Student: The target is a ferroxidase from Saccharomycetales, possibly one domain of it, and the binder is a nanobody; each chain is numbered sequentially from its first residue.
Target sequence: MGSMMSTRFESIASSTTGQNIPESVLNLKQDDYRRLADDTLELISTDLEDFFEDKNILDADVENSAGILTINTTKGIYVINKQPPNKQLWLSSPLSGPKRFDYLDKQWKCMRNNRKLYDILKEEVNQIFGDFQFSEEF
Starting nanobody: QVQLQESGGGLVQAGGSLRLSCAASGSIGIILASGWYRQAPGKEREFVAAITSSGRTIYADSVKGRFTISRDNAKNTVYLQMNSLKPEDTAVYYCAVVIDGGGLDDYWGQGTQVTVSS

Tutor: Everything here, structures and outcomes alike, is computed; no binding has been measured in the laboratory.

Student: The first candidate carries S54R/G103S. In the starting design, S54 in CDR2 hydrogen-bonds to the target's E63, while G103 in CDR3 only brushes the target's W90 and R100. What happens?

Tutor: The pair is predicted to be strongly damaging, so the starting design remains the running best. The model no longer places this candidate reliably on the target, so there are no new contacts to read. An arginine is far bulkier than a serine, which may be part of the trouble, even though its positive charge could in principle suit E63. The two mutations arrive together, so neither can be blamed alone.

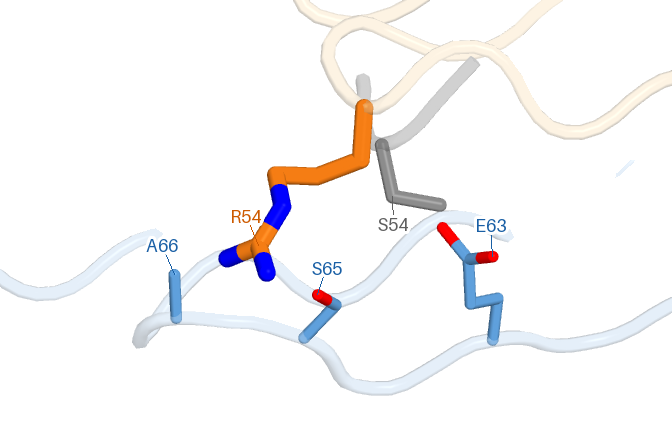
Close-up of S54R, laid onto the earlier design's pose, with the old side chain in gray, the new one in orange and the target's E63, S65 and A66 in blue. Each close-up shows one of several predicted models, with close polar atoms joined by dashes; some don't hold up in repeat predictions, and the text doesn't count them.

Student: Next is I58H/G102N, again on the starting design. The binder's I58, in CDR2, rests against the target's D61. G102, in CDR3, uses its backbone to hydrogen-bond to the target's R100. Does changing both help?

Tutor: Yes, there is a plain predicted gain, and this candidate becomes the running best. The new H58 side chain hydrogen-bonds to the backbone of the target's L58 and A60, and it also lies against A60 and D61. N102, by contrast, keeps no lasting contact, so the R100 hydrogen bond is gone. Nearby, R56 loses its salt bridge with the target's E63 but still touches that residue. A likely reason for the gain is that histidine is polar and can hydrogen-bond where isoleucine cannot, though the pair was only tested together.

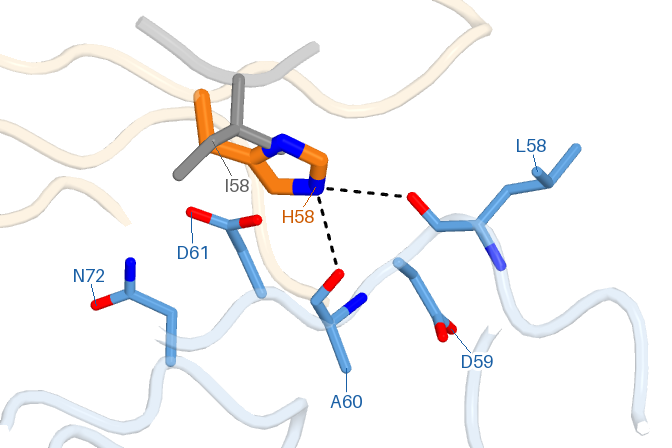
Close-up of I58H beside the target's L58, D59, A60, D61 and N72.

Student: Now L104Q, on the new running best. L104 sits in CDR3 and nestles against the target's V79, W90, L91 and S92. Glutamine is similar in length, so does it matter?

Tutor: It matters a great deal: the mutation is predicted to impair binding severely, and the running best stays put. Q104 makes only faint contact with W90 and R100. The binder's D106 picks up a hydrogen bond to the target's S92, but Y37 loses its hydrogen bond to the backbone of T73 and A50 loses its contact with N72. Since L104Q is the only change, the loss belongs to it. The probable cause is a polar side chain replacing a greasy one on a largely hydrophobic patch.

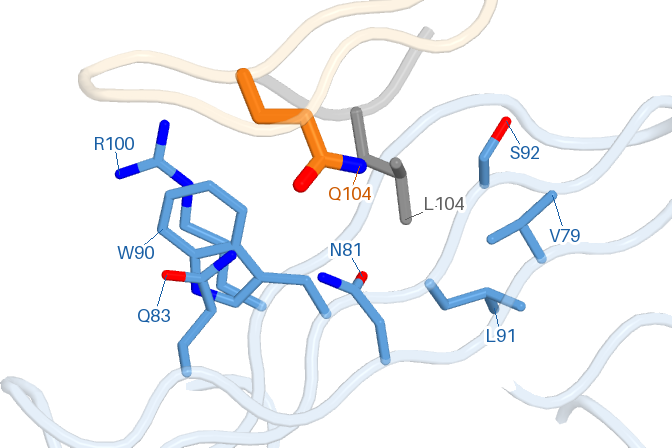
Close-up of L104Q, with the target's V79, N81, Q83, W90, L91, S92 and R100.

Student: What about D106G? D106 is near the end of CDR3, and in the running best it has only light contact with the target's S92 and P94. Glycine takes away the side chain altogether.

Tutor: It is predicted to be advantageous, a plain gain, and D106G joins the running best. The backbone of G106 now pairs with the backbone of the target's F9 and also hydrogen-bonds to S92. Some contacts are given up: the binder's L32 leaves V79 and A33 leaves I77. Glycine is small and flexible, which probably lets the loop's backbone come close enough for these bonds.

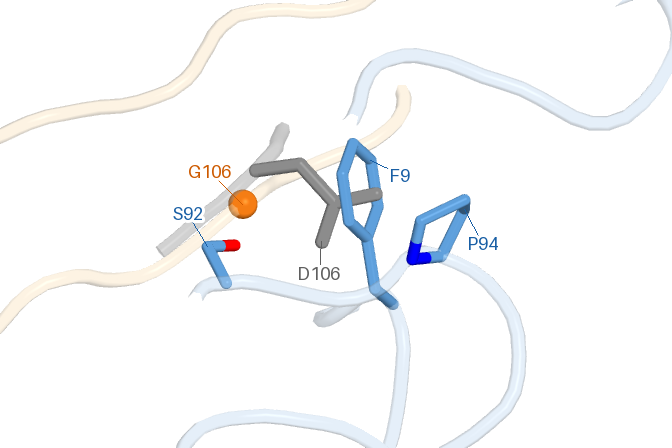
Close-up of D106G, with the target's F9, S92 and P94.

Student: Then D100A. D100, also in CDR3, hydrogen-bonds to the target's N81, and alanine can't replace that bond with its side chain.

Tutor: Even so, the mutation is predicted to be tolerated, with binding about the same, and it is not carried forward. A100 has no lasting contact with the target, and no other contact changes stand out. The hydrogen bond to N81 therefore seems to contribute little in this model.

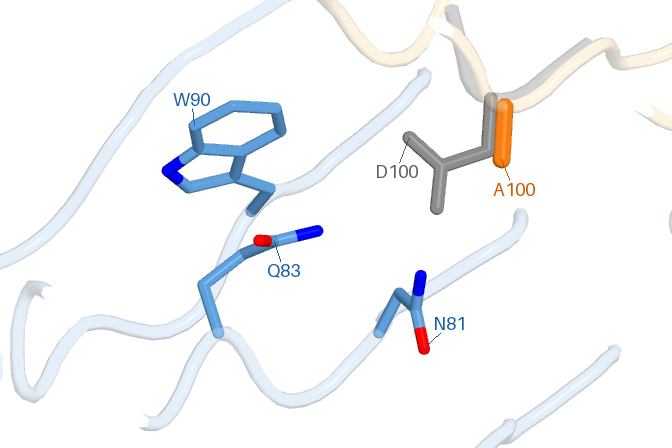
Close-up of D100A, with the target's N81, Q83 and W90.

Student: The next candidate combines L32I/R56T. L32, in CDR1, leans on the target's I68. R56, in CDR2, forms a salt bridge with D61 of the target and lies against E63.

Tutor: This one shows a predicted loss, so the running best is unchanged. I32 now touches V79 instead of I68, and T56 keeps a hydrogen bond to E63 but has no salt bridge with D61. H58 also loses its hydrogen bond to the backbone of A60. Threonine carries no charge to set against the target's acidic D61 and E63, which may explain the drop, but the test doesn't separate it from the swap at position 32.

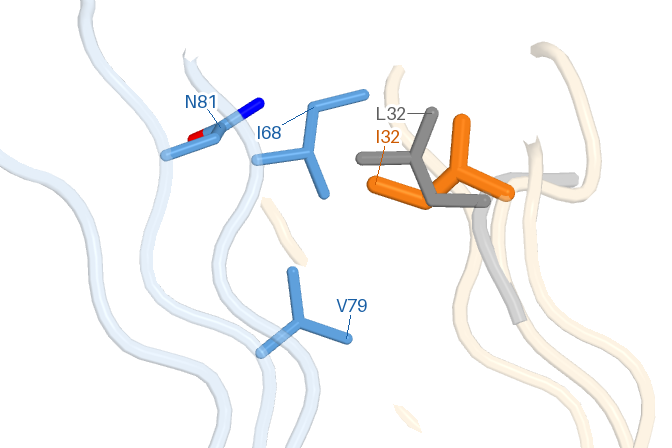
Close-up of L32I, with the target's I68, V79 and N81.

Student: R56 changes again in R56G/G106E. Here R56 still has its salt bridge with D61 and its contact with E63, and G106 has its backbone bonds to F9 and S92. What does this pair do?

Tutor: It is predicted to be severely damaging, and the running best holds. The nanobody settles differently on the target. G56 has only a trace of contact with E63, while the E106 side chain hydrogen-bonds to the backbone of I77 and touches P94. H58 loses its hydrogen bonds to the backbones of the target's L58 and A60. The pair removes a positive charge facing acidic residues and puts a large charged side chain where glycine sat; either could hurt, and the candidate can't tell us which does more.

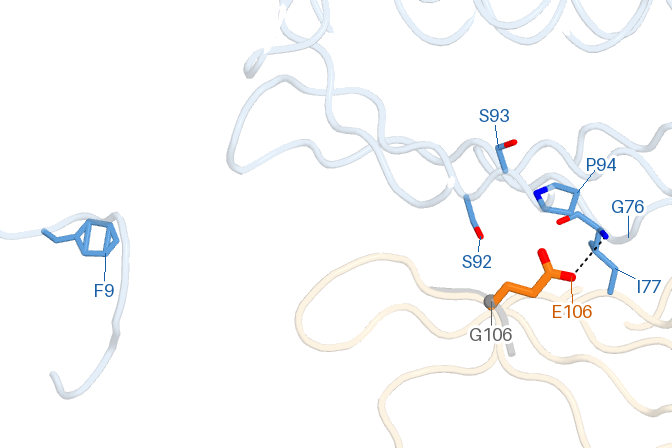
Close-up of G106E, with the target's F9, G76, I77, S92, S93 and P94.

Student: D105S is a single mutation. D105, in CDR3, forms a salt bridge with the target's R8. Surely losing that charge has a price?

Tutor: Not a visible one. Binding is predicted to be about the same, and the running best is kept. S105 still hydrogen-bonds to R8, and Y37 gains contacts with T74 and I77, while H58 no longer rests against A60. The remaining polar link to R8 may be enough here.

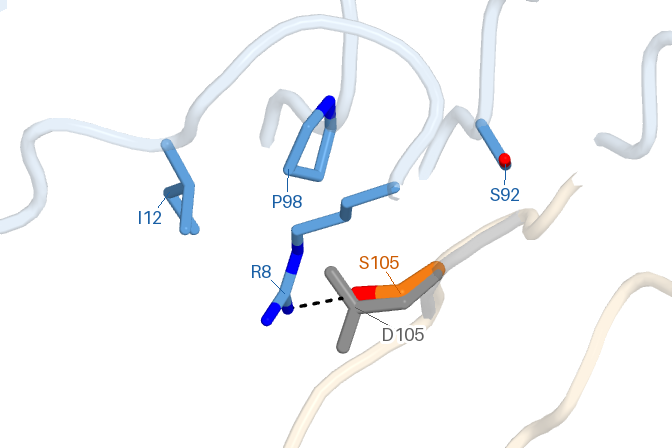
Close-up of D105S, with the target's R8, I12, S92 and P98.

Student: V97F/Y107S comes next. Both residues are in CDR3. V97 just grazes the target's F9, whereas Y107 lies against S6 and R8 and hydrogen-bonds to R8.

Tutor: Together they bring a large predicted loss, and the running best stands. Neither F97 nor S107 keeps a lasting contact with the target, and the whole nanobody shifts. H58 trades its hydrogen bonds to the target's backbone for contact with N72. Serine is much smaller than tyrosine and has no aromatic ring, so the lost contacts of Y107 are a reasonable suspect, but the added bulk at position 97 may also contribute.

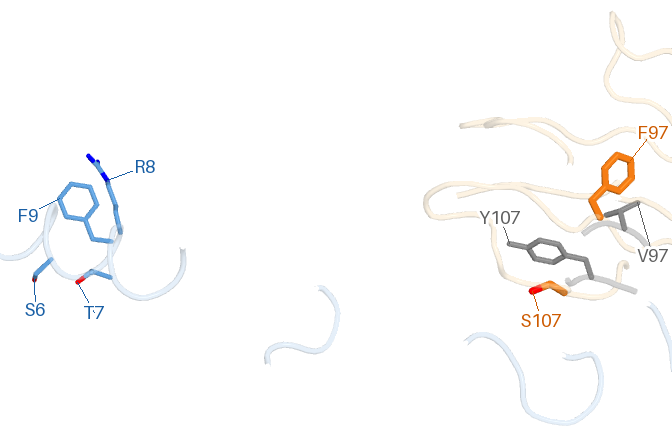
Close-up of V97F and Y107S, with the target's S6, T7, R8 and F9.

Student: Back to position 105, with D105E alone. The acidic group stays, on a side chain one carbon longer, and the old partner is again R8.

Tutor: The mutation is predicted to be neutral, and the running best does not change. E105 keeps the salt bridge with R8 and adds contact with P98, while H58 loses its contact with A60. Keeping the negative charge opposite R8 fits with the lack of change.

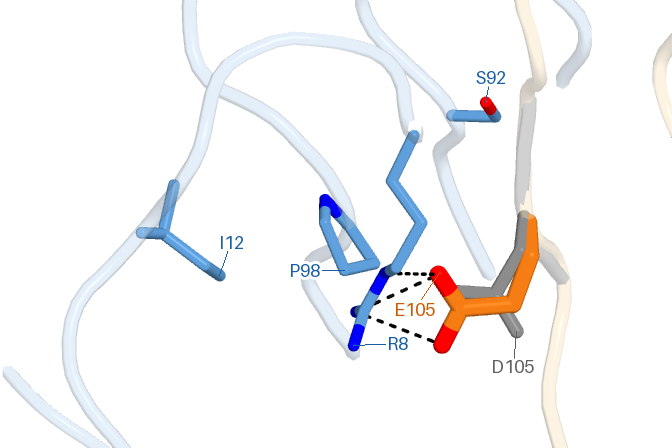
Close-up of D105E, with the target's R8, I12, S92 and P98.

Student: T52Y/D105Y puts in two tyrosines. T52, in CDR2, hydrogen-bonds to the target's E63 and touches E63 and T70. D105 has the salt bridge with R8.

Tutor: The pair is predicted to be tolerated, with no real gain or loss, so the running best carries on as it is. Y52 hydrogen-bonds to the target's D61 and lies against D61, E63 and T70. Y105 swaps the salt bridge for contacts with R8, I12 and P98. On the other side of the ledger, R56 loses its contact with E63 and H58 its hold on A60. Tyrosine is large and can also hydrogen-bond, so new contacts may be offsetting the lost ones.

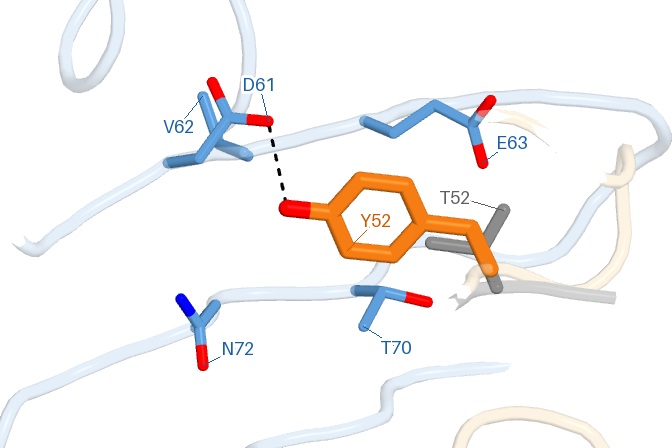
Close-up of T52Y, with the target's D61, V62, E63, T70 and N72.

Student: S34T looks tiny. S34, in CDR1, has only slight contact with the target's I77, and threonine adds just one methyl group.

Tutor: Yet it is predicted to impair binding, a plain loss, and the running best survives. T34 has the same slight contact with I77. Y37 gains contacts with T74 and I77, and R56 even gains a salt bridge with E63. The contacts, then, don't explain this result. The extra methyl may crowd its surroundings, but that is only a guess.

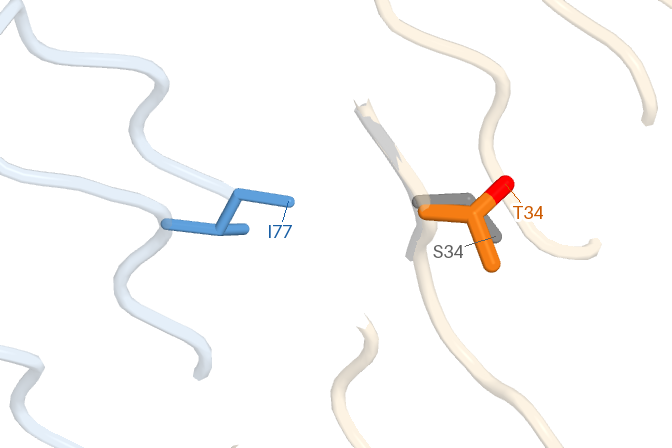
Close-up of S34T, with the target's I77.

Student: A33I/D105E adds bulk next door. A33, in CDR1, lightly touches T70, I77 and V79 of the target, and D105 again bridges to R8.

Tutor: This is predicted to be badly damaging, and the running best stays. I33 rests more firmly on T70 and I77, but A50 loses N72, T52 loses both its hydrogen bond to and its contact with E63, and E105 now only skims R8, S92 and P98. D105E alone was neutral, so suspicion falls on A33I, although the two could interact. The larger side chain may push neighboring parts of the binder out of place.

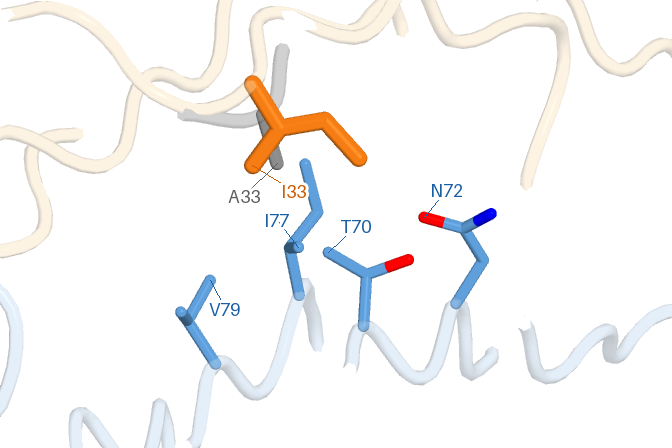
Close-up of A33I, with the target's T70, N72, I77 and V79.

Student: D105N/G106A alters two neighbors. D105 has its salt bridge with R8, and G106 its backbone bonds to F9 and S92.

Tutor: Binding is predicted to hold at about the same level, so neither mutation is adopted. N105 barely meets S92 and P98, and A106 has only light contact with S92, so the salt bridge and both sets of backbone bonds are gone. A33 gains contact with I77. The listed contacts would suggest a loss, and they don't explain why none is predicted; alanine's small size may help it fit at 106.

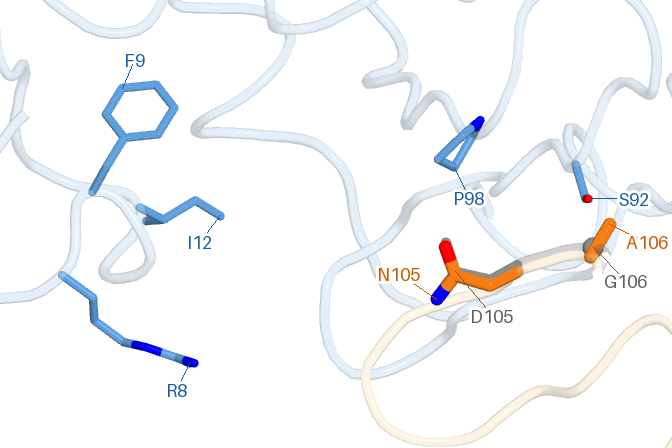
Close-up of D105N and G106A, with the target's R8, F9, I12, S92 and P98.

Student: A33H tests position 33 by itself. The alanine has the same light contacts with T70, I77 and V79. Might a histidine find a polar partner?

Tutor: It does find one, but the mutation is still predicted to impair binding severely, and the running best is retained. H33 hydrogen-bonds to N72 and lies against T70 and I77. Meanwhile A50 loses N72, T52 loses T70, and H58 loses its hydrogen bond to the backbone of the target's L58. As with isoleucine, the likely problem is size: new contacts at 33 come with lost contacts around it.

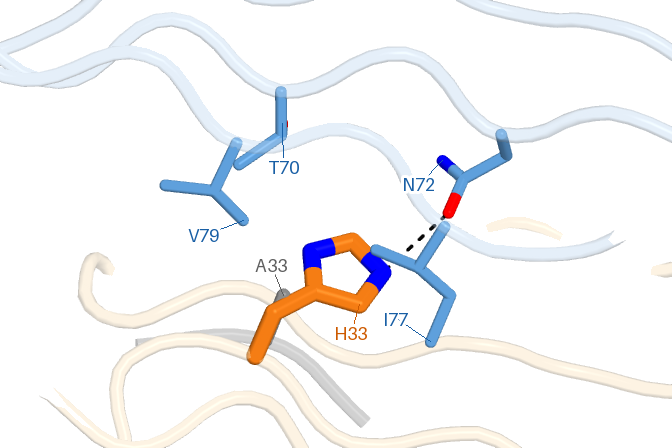
Close-up of A33H, with the target's T70, N72, I77 and V79.

Student: And Y59H? Y59 is in CDR2, right beside H58, but has no lasting contact with the target.

Tutor: It is predicted to make little difference, and the running best is left as it is. H59 doesn't reach the target either. Y37 gains contacts with T74 and I77, and H58 loses A60. A residue facing away from the target has little direct influence on it, which fits the result.

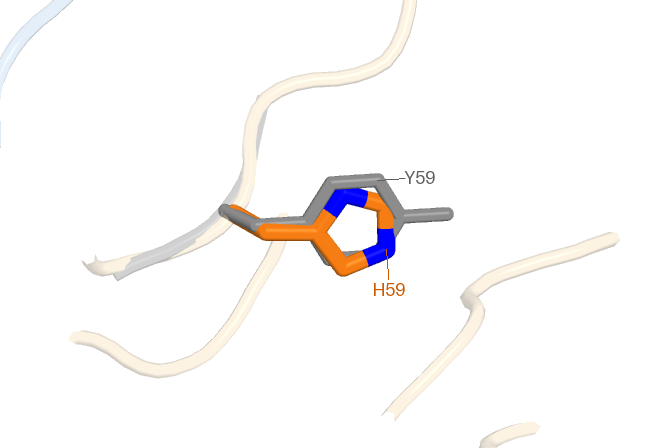
Close-up of Y59H, where no target residue is close enough to be drawn.

Student: Which design comes out on top, then?

Tutor: The one carrying I58H, G102N and D106G. It is predicted to improve binding by a large margin over the starting design, and its modelled interface is confident.
Final nanobody: QVQLQESGGGLVQAGGSLRLSCAASGSIGIILASGWYRQAPGKEREFVAAITSSGRTHYADSVKGRFTISRDNAKNTVYLQMNSLKPEDTAVYYCAVVIDGNGLDGYWGQGTQVTVSS

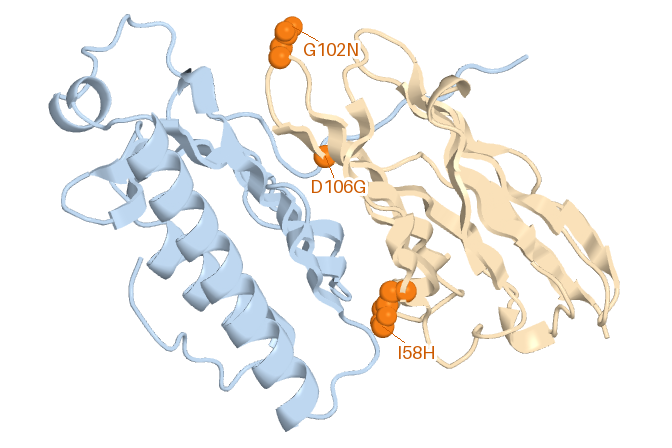
The whole final complex, with the target in pale blue, the nanobody in pale orange and the side chains that differ from the start as orange spheres.

Student: What does this target want from a binder?

Tutor: The predictions favor a greasy side chain at 104, set against V79, W90, L91 and S92; glutamine there is costly. V98 adds to this greasy contact, touching F9, I77 and V79, though it was never varied.

In CDR2, they favor polar and positively charged groups facing the target's acidic D61 and E63. R56 looks worth keeping, since both candidates without it fare worse, though each carried a second mutation. Histidine at 58 looks useful for its hydrogen bonds to the target's backbone, with the caveat that it arrived with G102N. Position 52 seems to accept tyrosine, at least alongside D105Y. Arginine at 54 is best treated with caution, as it was only tried with G103S.

In CDR1, the advice is to stay small: histidine at 33 is damaging by itself, isoleucine probably is too, and even threonine at 34 costs something.

Late in CDR3, glycine at 106 beats aspartate, and alanine passes when paired with D105N; glutamate is suspect, but came with R56G. Y107 is probably worth keeping for its contacts with S6 and R8, though its loss was only tested with V97F. Positions 100, 105 and 59 look forgiving, so they offer freedom more than predicted gains.